Nanobody Side Chains Against the Gamma Subunit of Alkene Monooxygenase

A phenylalanine on a target loop lies at the centre of this site, with a tryptophan and an arginine on nearby strands. The target is the gamma subunit of the oxygenase component of alkene monooxygenase, and the binder is a nanobody. Every structure and outcome here is a computed view of the interface, not a laboratory measurement.

Target sequence: MSLFPIVGRFVGDFVPHLVAVDTSDTIDQIAEKVAVHTVGRRLPPDPTATGYEVLLDGETLDGGATLEAIMTKREMLPLQWFDVRFKK

Starting nanobody: ELQLVESGGGLVQAGGSLTVSCAASGDVSKINVTGWSRQAPGKERELVAEISKKGTILYADTVKGRFTISRDNAKNTLYLQMNSLKPEDTAMYYCAAAQHRGGELGGHWGQGTQVTVSG

Backbone model:
Amino acid sequence: MSLFPIVGRFVGDFVPHLVAVDTSDTIDQIAEKVAVHTVGRRLPPDPTATGYEVLLDGETLDGGATLEAIMTKREMLPLQWFDVRFKK
Amino acid sequence: ELQLVESGGGLVQAGGSLTVSCAASGDVSKINVTGWSRQAPGKERELVAEISKKGTILYADTVKGRFTISRDNAKNTLYLQMNSLKPEDTAMYYCAAAQHRGGELGGHWGQGTQVTVSG
């Protein structure tokens, strides 16, 4: 669909990153795009994790939802802050 | 620029309690999340607890139920109350903050405060 800039931060890493995503990305795909900046670098991979969770304003998002579906339900401006953590 | 200074570390017996503090100064208005990480000798740094600008709190599983993060916005001070301490909690405790200001992004850490739990 179209490029959309977000601010992504992996939980446990206090360095936020500017991440370009696509409005057609699923929340799980966005999580991967954020995680590559932290996992295996400032934080180790977690072998017990079953994937990632994405939080928007403290709420866990549906990993299968697309960004555009989330955007139809709530106001979202460029540079929206997303937190990502290991799913256990 | 943002500065973070930890204090309150020390030696404590297993089962004891301790509170560490983090004073923030400088450009504190742009902090989106602040919290505590720790690093034990020979181990990787790990998240202990964090609190967002909106008040959402997250704890590491290893400390949940024993540690409490809190914040005094009037004093720009972050606290970590640690109860039921174990020797495994021995680590350097770092205050941290992530900022988003005018399109600039940054992570900040203090120099750390040592917490040592003797059994």

Numbering runs sequentially along each chain and follows no antibody scheme. At the start, the nanobody surrounds that phenylalanine, target Phe14, with framework residues and its three binding loops, CDR1, CDR2 and CDR3. Every swap is in the nanobody, and each trial begins from the best design so far.

Trial 1. G106V adds a branched side chain in CDR3, where Gly106 only grazes target Phe14 and Pro16. Versus the starting design, G106V is predicted to bind far worse. The variant cannot be placed on the target with confidence. Valine may not fit, or the loop may need a backbone shape that glycine allows. Gly106 stays.

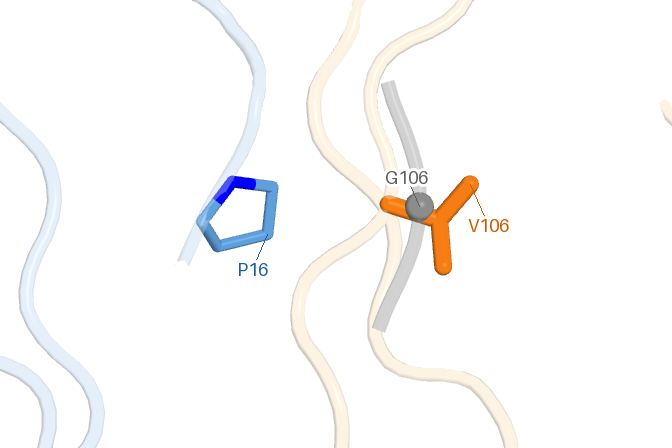
G106V is laid onto the earlier design's pose near target Pro16, with the old side chain gray, the new one orange and the target blue. The close-ups each come from a single predicted structure, whose polar contacts are dashed; a bond that most other predictions lack is treated as absent in the text.

Trial 2. T56S removes a methyl group from CDR2, where Thr56 rests against target Gly58. In silico, the swap should leave affinity about where it was. Ser56 makes no lasting contact, while binder Glu50 gains a hydrogen bond to the backbone of target Gly12. These changes may be minor or may cancel, and the swap is not kept.

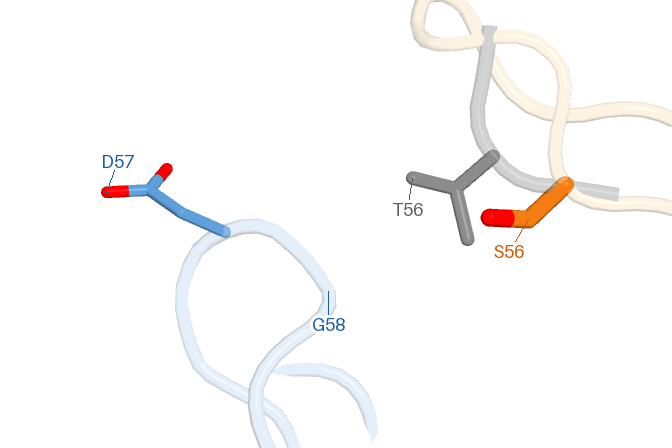
T56S is shown with target Asp57 and Gly58.

Trial 3. G35F in CDR1 comes together with G107S in CDR3. Both glycines brush target Phe14, and Gly107 also skims target Val15 and Pro16. In terms of predicted binding, the pair is a large step backward. No reliable arrangement of the complex emerges. Crowding around target Phe14 is plausible, but neither swap can be blamed alone, and both are dropped.

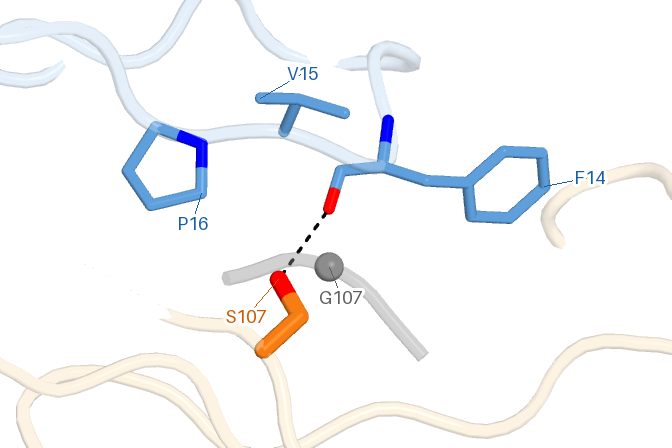
G107S is shown with target Phe14, Val15 and Pro16.

Trial 4. Q99T shortens a CDR3 residue that makes only glancing contact with target Pro16 and Trp81. What Q99T does is boost predicted binding by a wide margin, and it is carried forward. Thr99 touches the same residues just as lightly, so the contacts do not explain the gain. Threonine branches close to the backbone and favors extended conformations, which might steady the loop.

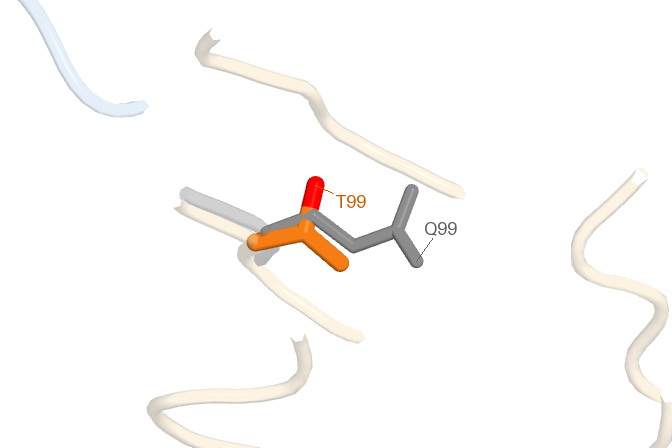
Q99T is shown with no target residue close enough to draw.

Trial 5. T56H and L58I both alter CDR2, where Thr56 lies against target Gly58 and Leu58 against target Val11. The pair is predicted to bind tighter than the best design so far, and both swaps join Q99T. His56 and Ile58 keep the same partners, perhaps with a closer fit, though their contributions cannot be separated. Binder Glu50 again gains its hydrogen bond to target Gly12, which came without benefit in trial 2.

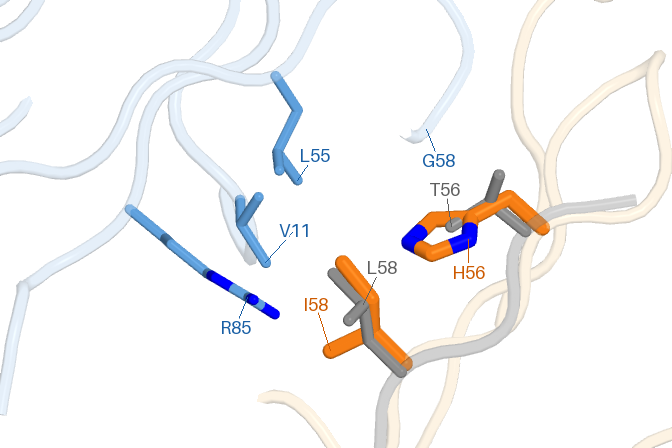
T56H and L58I are shown with target Val11, Leu55, Gly58 and Arg85.

Trial 6. A97W puts a large aromatic group in CDR3, where Ala97 scarcely meets target Phe14. Swapped into the best design so far, it severely impairs modelled binding. Trp97 still only grazes that ring, and binder His100 picks up contact with target Leu79, so the contacts leave the loss unexplained. The bulk may disturb the nanobody's own packing. Ala97 stays.

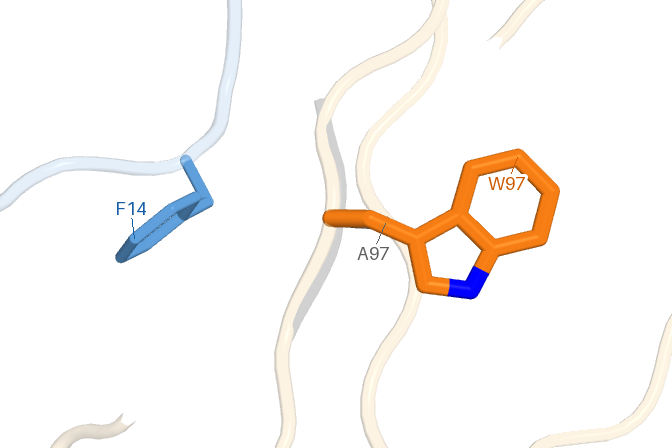
A97W is shown with target Phe14.

Trial 7. N32Y replaces a small amide in CDR1 that leans on target Trp81. Versus the best design so far, N32Y is expected to bind worse. Tyr32 still meets the tryptophan, but binder His100 loses its contact with target Val7. The larger ring may nudge CDR3, which shares that tryptophan. Asn32 stays.

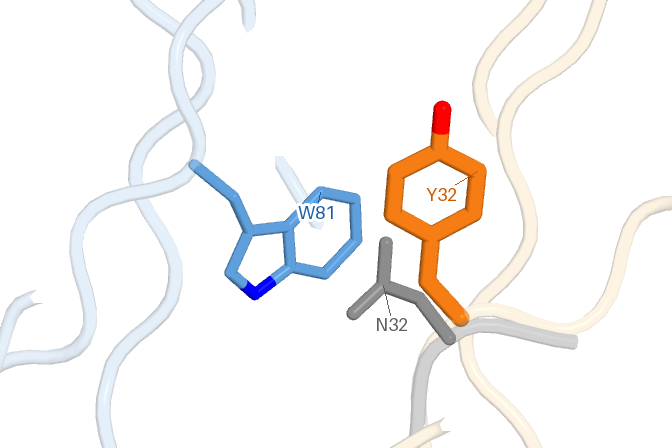
N32Y is shown with target Trp81.

Trial 8. K54R exchanges one positive side chain for another in CDR2, where Lys54 lies against target Asp57 and forms a salt bridge with it. In silico, K54R should not appreciably alter affinity. Arg54 keeps the contact but loses the bridge, suggesting that this charge pair adds little, as is common where water competes for the charges. Lys54 stays.

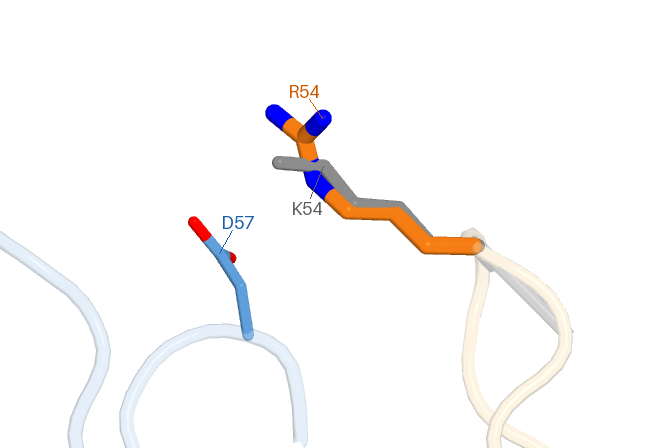
K54R is shown with target Asp57.

Trial 9. H100Q trades a ring for a flexible amide in CDR3, where His100 now sits against target Val7 and Trp81. In terms of predicted binding, it is an improvement, and it is carried forward. Gln100 leaves target Val7, stays on Trp81 and forms a hydrogen bond to the backbone of target Leu79. Binder Val33 also shifts from target Phe14 to Trp81. The amide's ability to reach that backbone is a likely source of the gain.

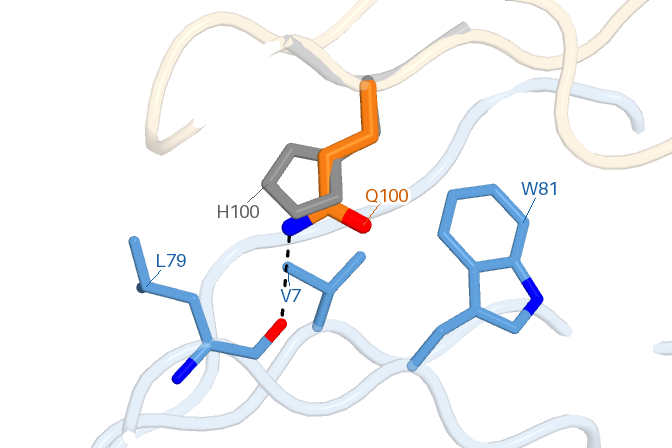
H100Q is shown with target Val7, Leu79 and Trp81.

Trial 10. N32Q lengthens the CDR1 amide on target Trp81, while H56Y enlarges the CDR2 ring on target Gly58. What the pair does, basically, is leave computed binding as it was. Each new residue keeps the old partner. Both positions seem to accept related side chains, although opposing effects could be hidden. Neither swap is kept.

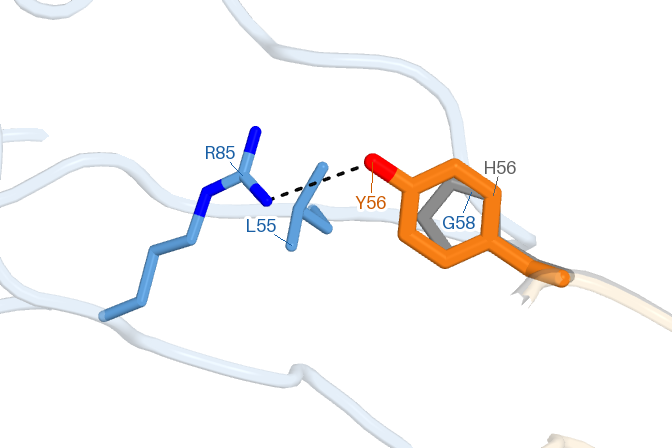
H56Y is shown with target Leu55, Gly58 and Arg85.

Trial 11. E50F in CDR2 is paired with T99L in CDR3. Glu50 forms a salt bridge with target Arg9, hydrogen-bonds to the backbone of target Gly12 and rests on target Phe14; Thr99 brushes target Pro16 and Trp81. The prediction is a far looser complex than the best design so far. No trustworthy binding geometry results. Phenylalanine cannot supply glutamate's polar interactions, a likely cost, but leucine may also undo the benefit of threonine. Both swaps are dropped.

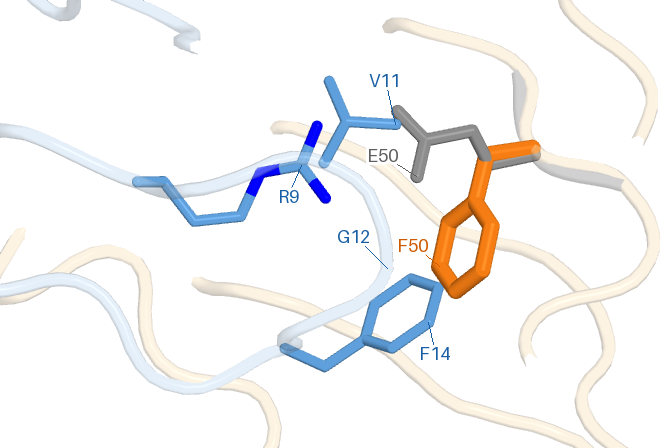
E50F is laid onto the earlier design's pose beside target Arg9, Val11, Gly12 and Phe14.

Trial 12. G102A adds a methyl group in CDR3, where Gly102 just reaches target Leu79. Swapped into the best design so far, it makes no clear difference to modelled binding. Ala102 has the same faint contact, so there seems to be room for a methyl but little for it to do. Gly102 stays.

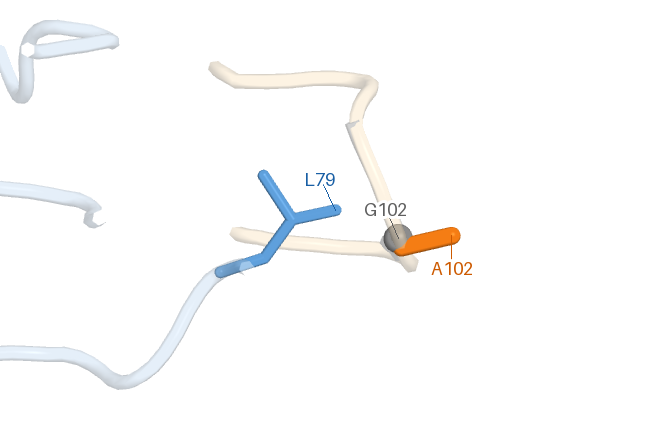
G102A is shown with target Leu79.

Trial 13. T99P restricts the CDR3 backbone at Thr99, which lightly touches target Pro16 and Trp81. Versus the best design so far, T99P is predicted to bind far worse. Pro99 settles against target Pro16, but binder Ala98 loses target Pro16 and Trp81, and binder Gln100 loses its hydrogen bond to target Leu79. Proline probably bends the loop and displaces both neighbors, consistent with position 99 acting through backbone shape. Thr99 stays.

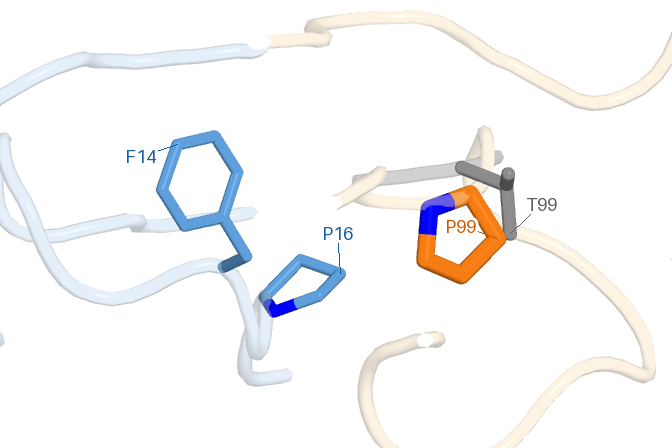
T99P is shown with target Phe14 and Pro16.

Trial 14. K54R is tried again, now with Gln100 in the binder and Lys54 still paired with target Asp57. In silico, the swap should leave affinity essentially unchanged. This time Arg54 keeps both the contact and the salt bridge, while binder Ala98 loses touch with target Pro16. Arginine fares alike with and without the bridge, which suggests a minor role for it. Lys54 stays.

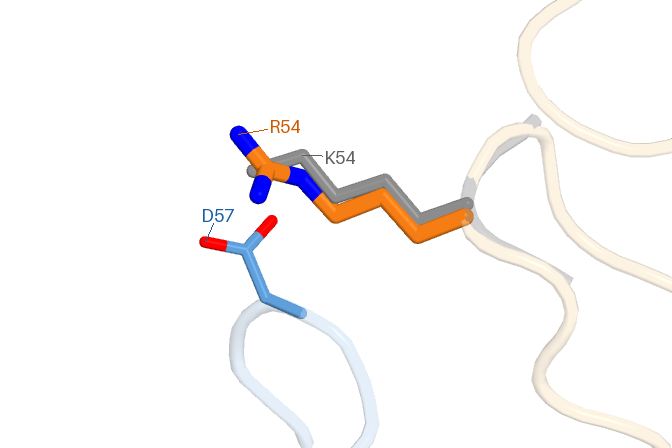
K54R is shown beside target Asp57.

Trial 15. E50I, made alone, replaces the CDR2 glutamate that engages target Arg9, Gly12 and Phe14. In terms of expected binding, it is a major step backward. The variant finds no dependable position on the target. Isoleucine is nonpolar, like the phenylalanine of trial 11, so both results suggest that this spot needs a side chain able to pair with the arginine and accept a hydrogen bond. Glu50 stays.

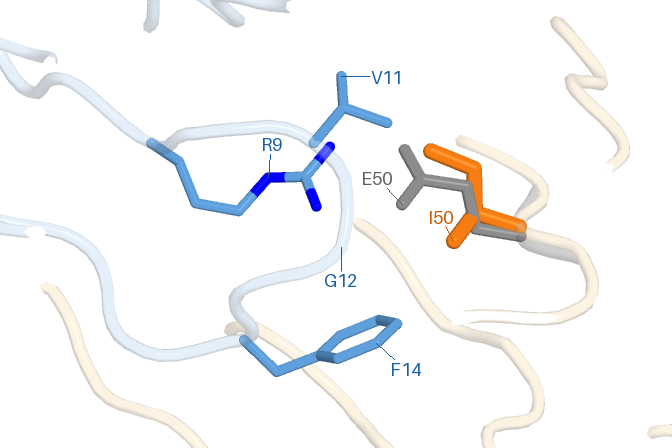
E50I is laid onto the earlier design's pose beside target Arg9, Val11, Gly12 and Phe14.

Trial 16. A98M lengthens a CDR3 side chain nestled among target Phe14, Pro16 and Trp81. What A98M does is sharply reduce predicted binding. Met98 keeps those partners and also reaches target Arg9 and Val15, but binder Val33 loses target Arg9 and binder Glu50 loses its hydrogen bond to target Gly12. Methionine probably overfills the space, making its own contacts at the expense of others. Ala98 stays.

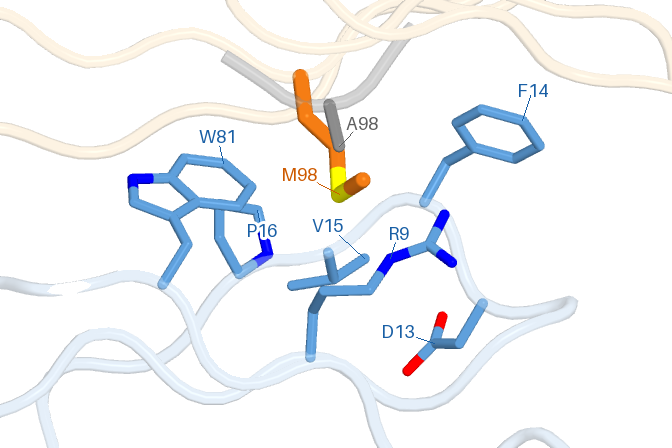
A98M is shown with target Arg9, Asp13, Phe14, Val15, Pro16 and Trp81.

The best design overall comes from trial 9 and carries T56H, L58I, Q99T and H100Q. It is predicted to bind far better than the start, and its interface is modelled with confidence.

Final nanobody: ELQLVESGGGLVQAGGSLTVSCAASGDVSKINVTGWSRQAPGKERELVAEISKKGHIIYADTVKGRFTISRDNAKNTLYLQMNSLKPEDTAMYYCAAATQRGGELGGHWGQGTQVTVSG

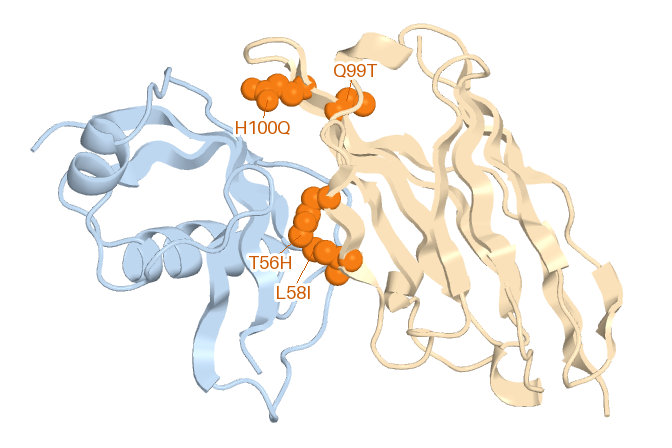
The final complex shows the target in pale blue and the binder in pale orange, with side chains that differ from the start as orange spheres.

For this target, the predictions favor a close nonpolar fit around its Phe14, Pro16 and Trp81, supplied by binder Val33, Leu47, Ala96, Ala98, Leu105 and Trp109. They also favor well-placed polar groups: glutamate at binder position 50, facing target Arg9 and Gly12, and glutamine at 100, reaching the backbone of target Leu79. Threonine is preferred at binder position 99, probably for loop shape, and histidine at 56 with isoleucine at 58 is favored as a pair. Binder position 54 takes lysine or arginine, and 102 takes glycine or alanine.

In the binder, the predictions argue against a nonpolar residue at 50, proline at 99, tyrosine at 32, and added bulk at 97, 98 or 106, or at 35 and 107 together. Where a small residue lies next to the target's central phenylalanine, they favor leaving it small.